User: The binder covers a mostly helical surface of the PTS transporter subunit EIIA from Falsirhodobacter, along with nearby loops and a bit of strand.

The target is: MTLSDLIRPEGVMLDVEVADKAALLEMLSDRAAQLWPLDRDKVLAKLIRREKLGSTGVGNGIALPHGPCAGLEAPALLFARLKPPIDFQSVDDRPVDLVLMLLLPKDNPAQHLSVLSMAARVLRQEDVAKALRHCDAEAVPGLIQRGAVAADEELRDGP

The starting minibinder is: SRKEFSEEFLKEILKLILEAARKNDKEALAFLVKFIKEKMDKKSLKKMLKLVKKALKKPKNSNQFFNLTAMVMVITDFIAEVEEEEQ

Folding the sequences together gives this model.
């Protein structure tokens, strides 16, 4: 199971306008409840609680809001491109315009580490991020797949 | 039940997790991550988080940078779960 396999076309939202982080988390929770059999308010509470302990903004305009959710057999992913970018209290103080939300199965915490690591690896590739900022919705899964392949080749071919 | 662990032990656990992640040793990683989630008290989790953030300031390579970045997020998730249990 690859990162791109987890992104459904219905989970891609481009050029979204939200006022701030709180509004973004509400939109993500609303959409998650539409696509998965999840309680919208429980998802939102998880995302808010997690963000309060430390921003999931990983730099370069990228955020990975996430949380564990009961009842999932596989990670549930939503991609959002924000226009304009919003303040996310990221590690590099750059406003966020690329968002990958990850709802993670509670019973596999090692999967959380590997999925979050790969998400950061893919989105922090400059050519992938640039393409995601200008692409149509249909291209998003393919761009993420190409980023994941490149990241895997780097791991295999490294010293 | 959860218990408190020494800083020296936490440094060793971090070293083992990074080695397991580098080797793609899924079984070792699953054991170590589950151990952290289930056996460490909140004080130890917060100490572990500080150690991971310190290591993130000077990562050895890009692979370690991304693994440490993910560890910050996962350990923070575990702290959140412990705090929910206390409520």
């Amino acid at each position: 199971m690859t990162l791109s396999d987890l992104i459904r076309p219905e989970g891609v939202m481009l050029d979204v306008e939200v006022a701030d982080k709180a509004a973004l988390l509400e939109m993500l929770s609303d959409r998650a409840a539409q696509l998965w059999p999840l309680d919208r308010d429980k998802v939102l509470a998880k995302l808010i609680r997690r963000e309060k302990l430390g921003s999931t903004g990983v730099g370069n305009g990228i955020a990975l809001p996430h949380g564990p959710c009961a009842g999932l057999e596989a990670p549930a992913l939503l991609f959002a491109r924000l226009k304009p970018p919003i303040d996310f209290q990221s590690v590099d103080d750059r406003p966020v315009d690329l968002v990958l939300m990850l709802l993670l199965p509670k019973d596999n915490p090692a999967q959380h580490l590997s999925v979050l690591s790969m998400a950061a690896r893919v989105l922090r590739q400059e050519d992938v991020a640039k393409a995601l900022r200008h692409c149509d919705a249909e291209a998003v899964p393919g761009l993420i797949q190409r980023g994941a392949v490149a990241a895997d080749e780097e791991l295999r071919d490294g010293p | 039940s959860r218990k408190e662990f020494s800083e020296e032990f936490l440094k060793e656990i971090l070293k083992l997790i990074l080695e397991a992640a580098r080797k793609n040793d899924k079984e070792a990683l699953a054991f170590l991550v589950k151990f952290i989630k289930e056996k460490m008290d909140k004080k130890s989790l917060k100490k572990m988080l500080k150690l991971v953030k310190k290591a993130l300031k000077k990562p050895k390579n890009s692979n370690q940078f991304f693994n440490l970045t993910a560890m910050v997020m996962v350990i923070t998730d575990f702290i959140a779960e412990v705090e929910e249990e206390e409520q």

How are mutations judged?

Expert: Each variant is compared with the best design so far. All structures and effects on binding are computed, not measured.

User: The first round changes the binder's Glu81, which grazes the target's Pro68, to Lys. What happens?

Expert: Predicted binding is greatly reduced, and no reliable complex emerges. So slight a contact does not explain this, though the charge reversal may matter.

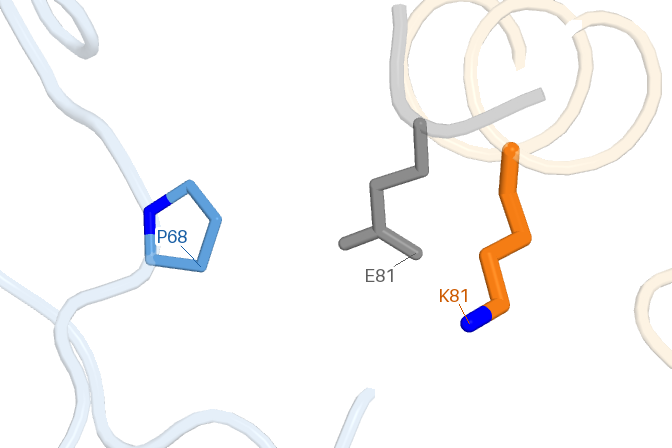
Glu81 to Lys near Pro68, with the old side chain gray, the new one orange and target residues blue. Only one of the repeated predictions is pictured each time, with dashes for its possible hydrogen bonds; a bond that most other predictions lack is treated as absent in the text.

User: What about Asn67 to His? The Asn hydrogen-bonds to the target's Ser117 and Arg121.

Expert: Predicted binding is essentially unchanged. His only brushes those residues and the target's Leu113, so the hydrogen bonds seem dispensable. Asn stays.

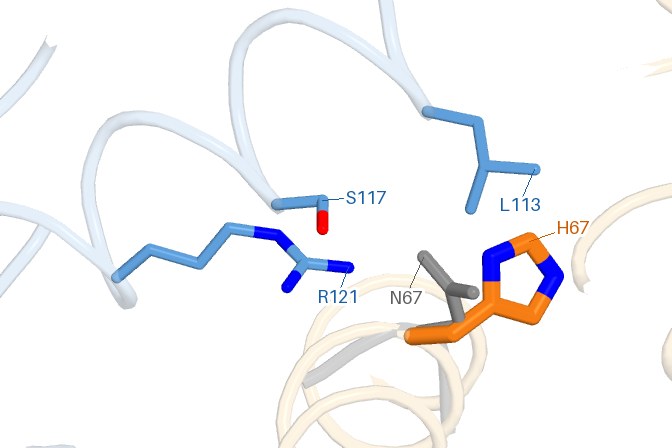
Asn67 to His, with the target's Leu113, Ser117 and Arg121.

User: Val74, in the binder's fourth helix, rests against the target's His112 and Leu113. How does Val74 to Pro fare?

Expert: The modelled interaction gets much weaker, with no dependable placement of the binder. Proline lacks a backbone NH and probably distorts this central interface helix.

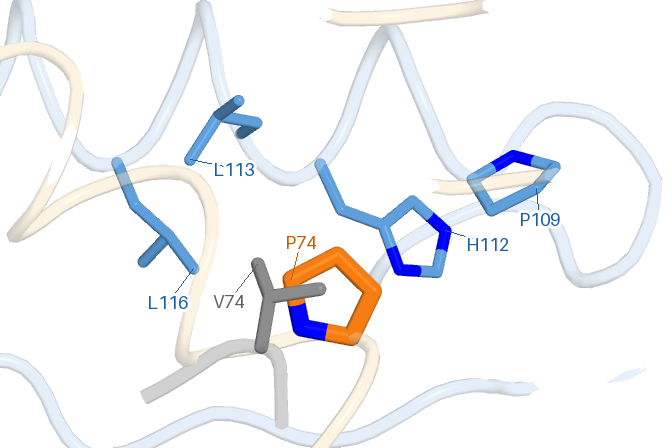
Val74 to Pro, laid onto the earlier pose, with the target's Pro109, His112, Leu113 and Leu116.

User: And Val33 to Ser, in the second helix? The Val lies against the target's Pro109 and Ala110.

Expert: This is expected to reduce affinity sharply. Ser just skims Ala110, and the binder's Ala70 loses the target's Leu113. A hydroxyl likely suits this nonpolar patch poorly.

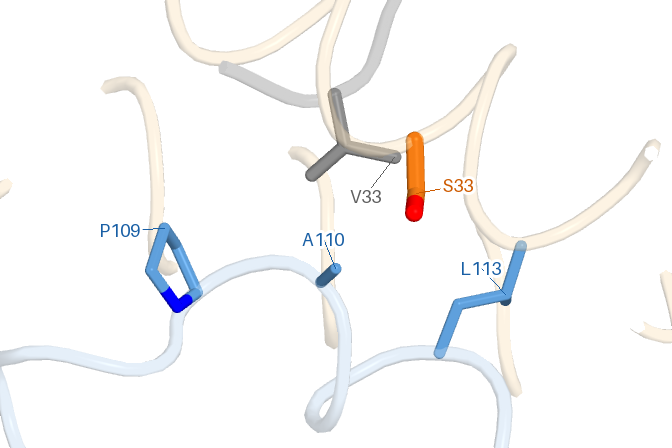
Val33 to Ser, with the target's Pro109, Ala110 and Leu113.

User: Take Thr76 to Phe with Asp77 to Tyr. On the target, Thr touches Arg50 and Leu53, while Asp salt-bridges to Arg50 and hydrogen-bonds to His66.

Expert: Predicted binding is severely reduced, and the binder's position becomes uncertain. The rings may crowd the site, and the acidic partner for Arg50 is gone, but the two effects cannot be separated.

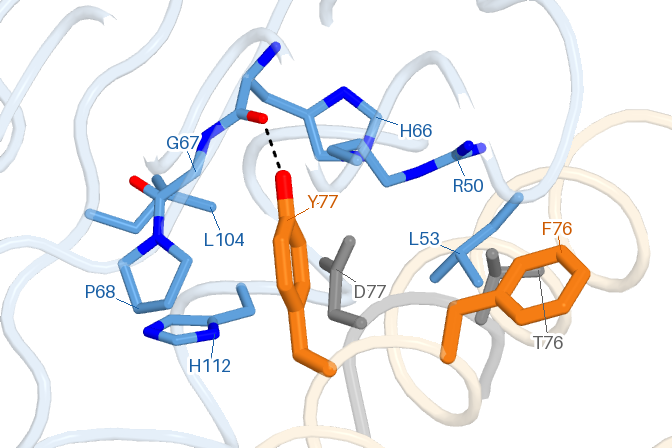
Thr76 to Phe and Asp77 to Tyr, with target residues including Arg50, Leu53 and His66.

User: What of Lys37 to Ile with Phe66 to Trp? Lys contacts the target's Pro109 and hydrogen-bonds to its Lys106 backbone, and Phe lies on its Ala120, Arg121 and Arg124.

Expert: The modelled interaction holds about level. Ile keeps Pro109 without the hydrogen bond, and Trp covers the same residues as Phe, suggesting room for a larger ring. Neither is kept.

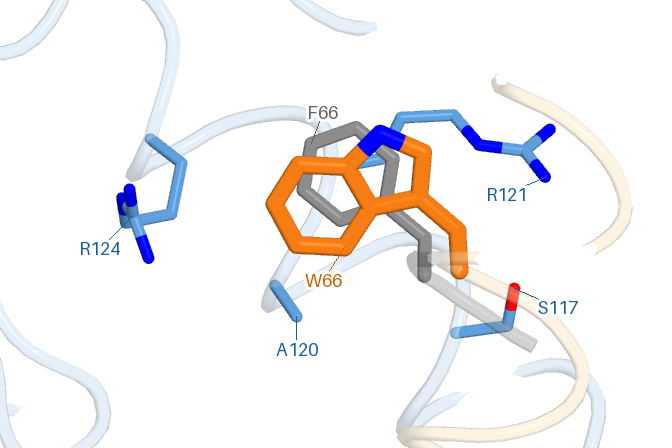
Phe66 to Trp, with the target's Ser117, Ala120, Arg121 and Arg124.

User: Suppose Asn67, with its hydrogen bonds to the target's Ser117 and Arg121, becomes Phe.

Expert: Predicted binding is improved, making this the best design so far. The ring settles against the target's Leu113, which His only brushed. Covering that greasy side chain plausibly outweighs the lost hydrogen bonds.

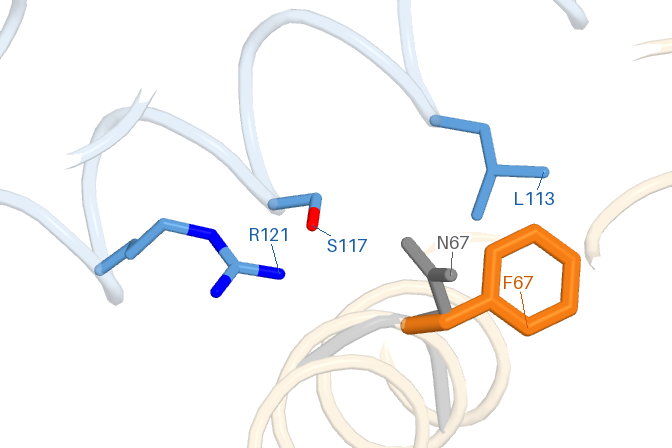
Asn67 to Phe, with the target's Leu113, Ser117 and Arg121.

User: How about Phe66 to Leu, where the ring meets the target's Ala120, Arg121 and Arg124?

Expert: The modelled interaction gets weaker, so Phe stays. Leu reaches the arginines but loses Ala120. A broad aromatic face, whether Phe or Trp, probably fills this spot better and suits the flanking positive charges.

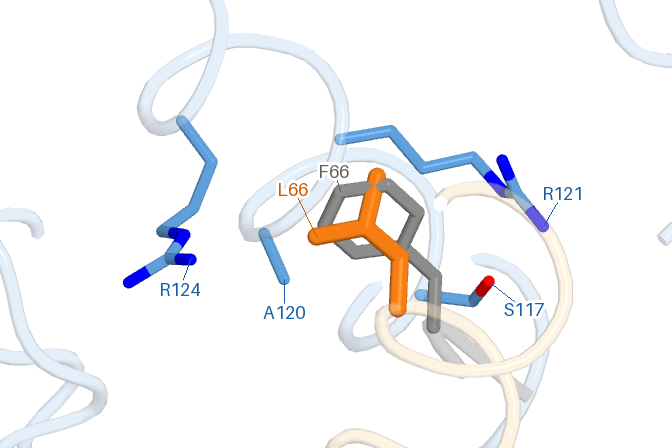
Phe66 to Leu, with the target's Ser117, Ala120, Arg121 and Arg124.

User: The binder's Phe65 leans on the target's Arg124. What does Phe65 to Asp do?

Expert: It is expected to reduce affinity substantially. Asp does form a salt bridge with Arg124, but the binder's Asn63 loses a hydrogen bond to the target's Arg121. An exposed ion pair may be a poor substitute for a ring against arginine.

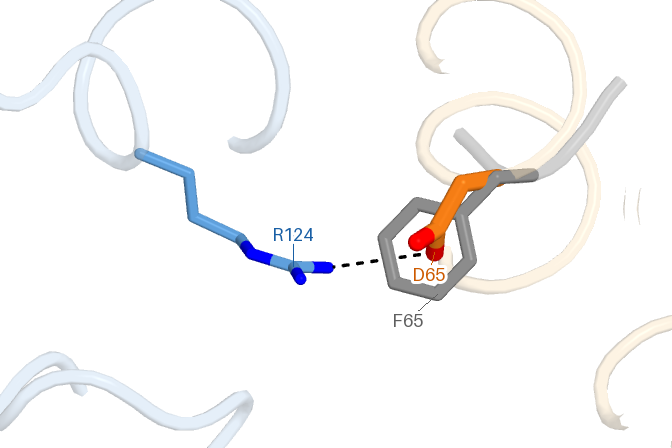
Phe65 to Asp, with the target's Arg124.

User: And Phe65 to Met with Phe78 to Val? These rings touch the target's Arg124 and Pro109, respectively.

Expert: Predicted binding falls steeply, leaving no trustworthy arrangement of the chains. Both replacements are hydrophobic, so ring size or shape may matter, though either mutation could be responsible.

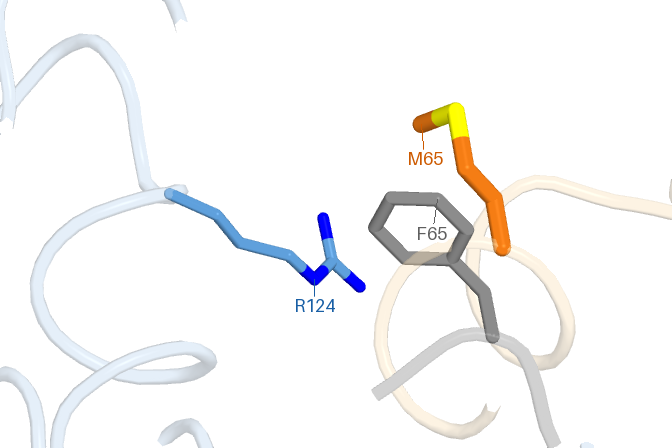
Phe65 to Met, with the target's Arg124.

User: This round pairs Lys34 to Arg with Ala80 to Gly. Lys is only just in reach of the target's Pro109, and Ala of its Arg49 and Leu53.

Expert: The pair is expected to enhance affinity, and both join the best design so far. Arg lies against Pro109, salt-bridges to the target's Asp107 and hydrogen-bonds to that residue's backbone, while Gly still grazes Leu53. The new polar contacts are a plausible cause, but Gly may contribute too.

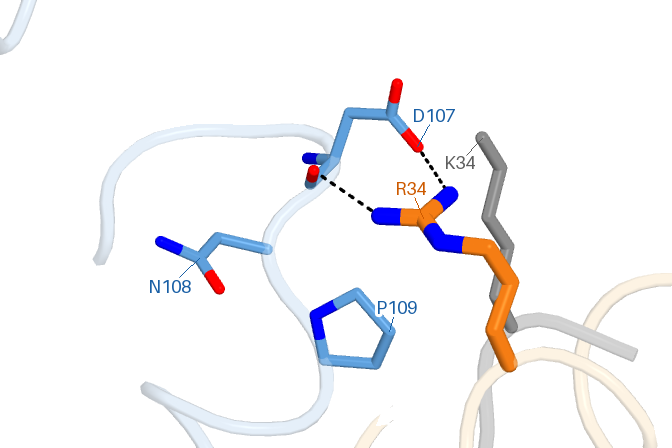
Lys34 to Arg, with the target's Asp107, Asn108 and Pro109.

User: Consider Asn63 to Lys with Ala70 to Trp. Asn hydrogen-bonds to the target's Arg121 and to the backbone of its Glu154 and Gly158, and Ala nestles against its Leu116 and Ser117.

Expert: The modelled interaction becomes far weaker. The binder shifts, Lys finds no lasting partner, and Trp meets the target's Leu113 and Ser117. Trp may be too bulky for Ala's niche, and Lys may be repelled by Arg121.

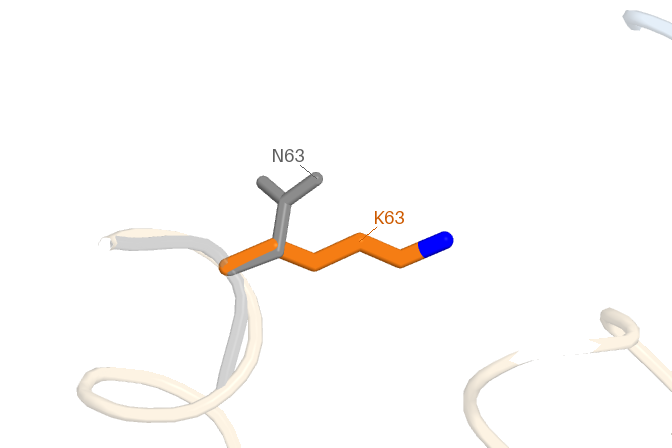
Asn63 to Lys, with the old binder laid onto the new pose and no target residue close enough to draw.

User: What about Val74 to Ala with Gly80 to Phe? Val sits on the target's His112 and Leu113, and Gly lightly touches its Leu53.

Expert: Predicted binding is strongly reduced. Phe reaches the target's Lys46, Arg49, Leu53 and Pro68, while Ala makes only faint contacts. Added contact at the edge may not repay lost packing in the middle, or the ring itself may intrude.

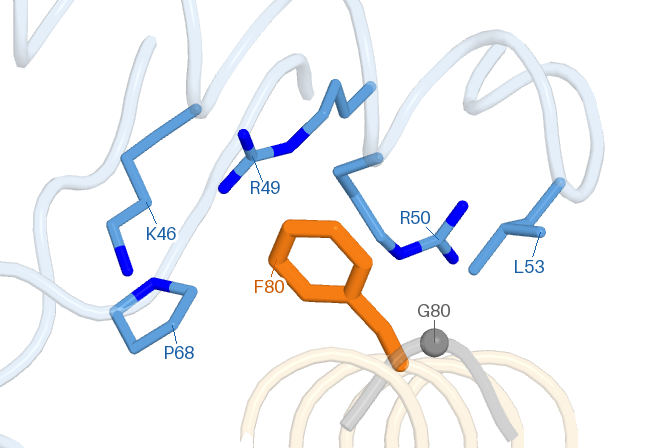
Gly80 to Phe, with the target's Lys46, Arg49, Arg50, Leu53 and Pro68.

User: And Arg22 to Trp with Asp77 to Arg? Arg22 touches the target's Pro159, and Asp engages its Arg50 and His66.

Expert: A large loss of affinity is expected. Trp has no stable target contact. The new Arg hydrogen-bonds to the target's His112, but puts positive charge beside Arg50 in place of a salt bridge. That is a likely penalty, though Trp could share the blame.

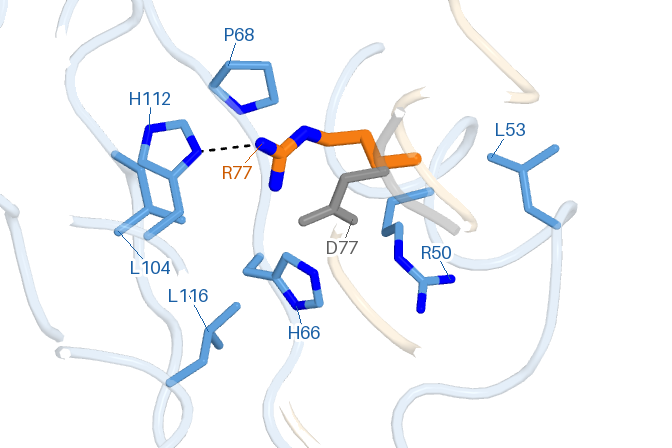
Asp77 to Arg, with target residues including Arg50, His66, Pro68 and His112.

User: How does Phe78 to Pro fare, where the ring rests on the target's Pro109?

Expert: The modelled interaction weakens greatly. The new Pro makes no persistent target contact. It removes the ring and probably disturbs the fourth helix as well.

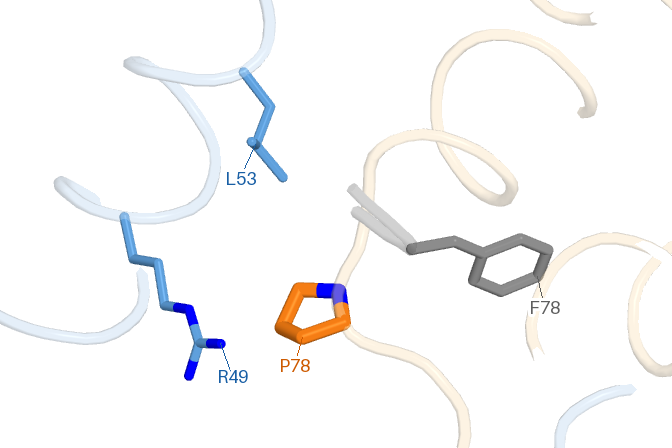
Phe78 to Pro, with the old binder laid onto the new pose and the target's Arg49 and Leu53.

User: The binder's Ala30 has a glancing contact with the target's Ala110. What about Ala30 to Ile?

Expert: Predicted binding stays much the same, and Ala remains. Ile presses against Ala110, but the binder's Arg34 loses some contacts, perhaps cancelling the gain.

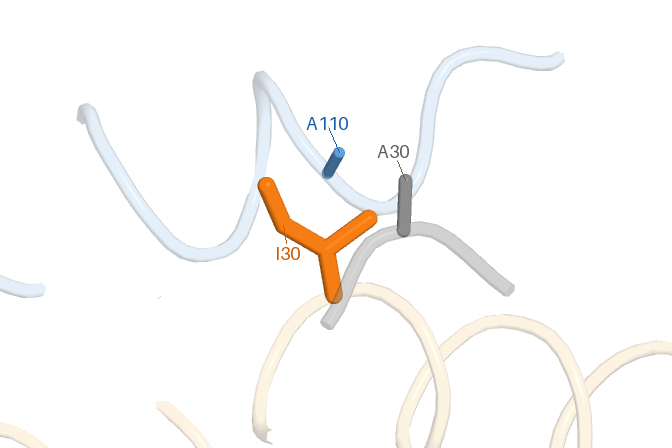
Ala30 to Ile, with the target's Ala110.

User: Take Val33 to Ala with Asn61 to Gln. Val touches the target's Pro109, and Asn, in a binder loop, its Pro159.

Expert: Expected affinity hardly moves, and neither is carried forward. Gln loses Pro159, while Ala contacts the target's Pro109 and Ala110. Set beside Ser, this suggests that being nonpolar matters more than size at position 33.

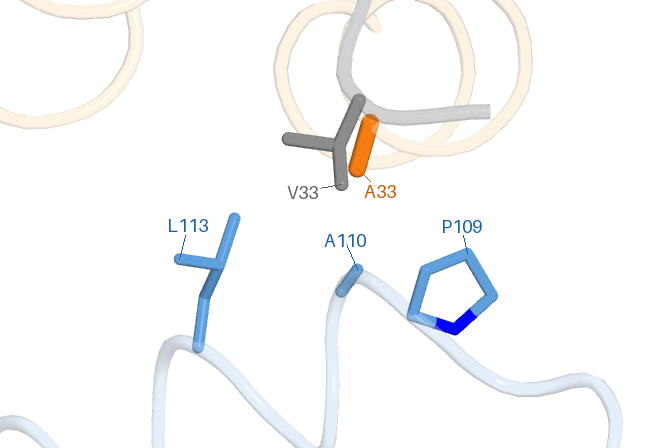
Val33 to Ala, with the target's Pro109, Ala110 and Leu113.

User: What about Met71 to Phe with Met73 to Leu? Met71 contacts the target's Leu113, and Met73 its Val58, Leu64, His66 and Leu116.

Expert: The modelled interaction gets stronger, and both are kept. Phe stays on Leu113. Leu keeps His66 and Leu116, trades Val58 and Leu64 for the target's Thr56, and forms a backbone hydrogen bond to its Arg50. Less flexible hydrophobic side chains may fit more snugly, though neither earns separate credit.

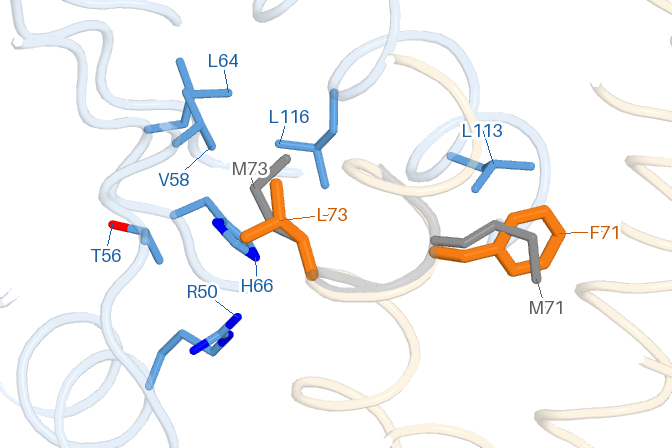
Met71 to Phe and Met73 to Leu, with target residues including Arg50, Thr56, His66, Leu113 and Leu116.

User: Which design is best overall?

Expert: The one combining Lys34 to Arg, Asn67 to Phe, Met71 to Phe, Met73 to Leu and Ala80 to Gly. Its interface is confidently modelled, and predicted binding is greatly improved over the start.

Its sequence is: SRKEFSEEFLKEILKLILEAARKNDKEALAFLVRFIKEKMDKKSLKKMLKLVKKALKKPKNSNQFFFLTAFVLVITDFIGEVEEEEQ

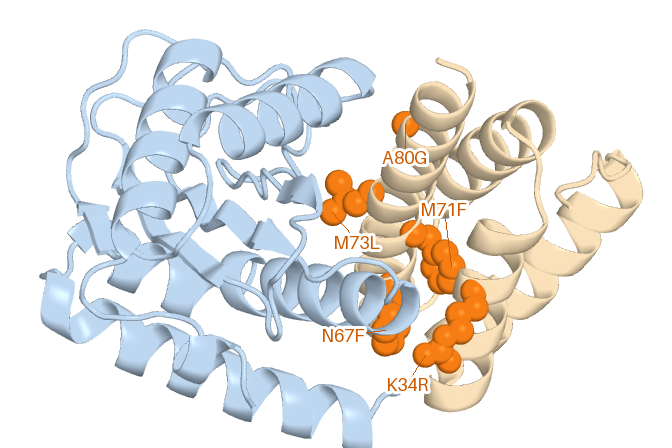
The final complex, with the target pale blue, the binder pale orange and side chains that differ from the start as orange spheres.

User: So what does this target want from a binder?

Expert: The predictions favor an unbroken helix laying nonpolar side chains over the target's Leu113 and Leu116. On the binder, that means a small Ala70, Val74, and Phe71 with Leu73, supported only as a pair. Phe67 is favored too, although it ends up against the target's Ser117.

Aromatic rings at binder positions 65 and 66 suit the target's Arg121 and Arg124, while Phe78 and a small nonpolar residue at 33 cover its Pro109. The binder's Asp77 complements the target's Arg50 and His66, and its Asn63 hydrogen-bonds to Arg121, though both were changed only alongside other mutations. Arg34 and Gly80 help as a pair, but Arg34's contacts do not persist in the final model.

The predictions argue against proline in the fourth helix, Ser at 33, Asp at 65, Leu at 66 and Lys at 81. Less certainly, since the evidence comes from paired mutations, they disfavor bulky rings at 70, 76 and 80, and giving up the acid at 77.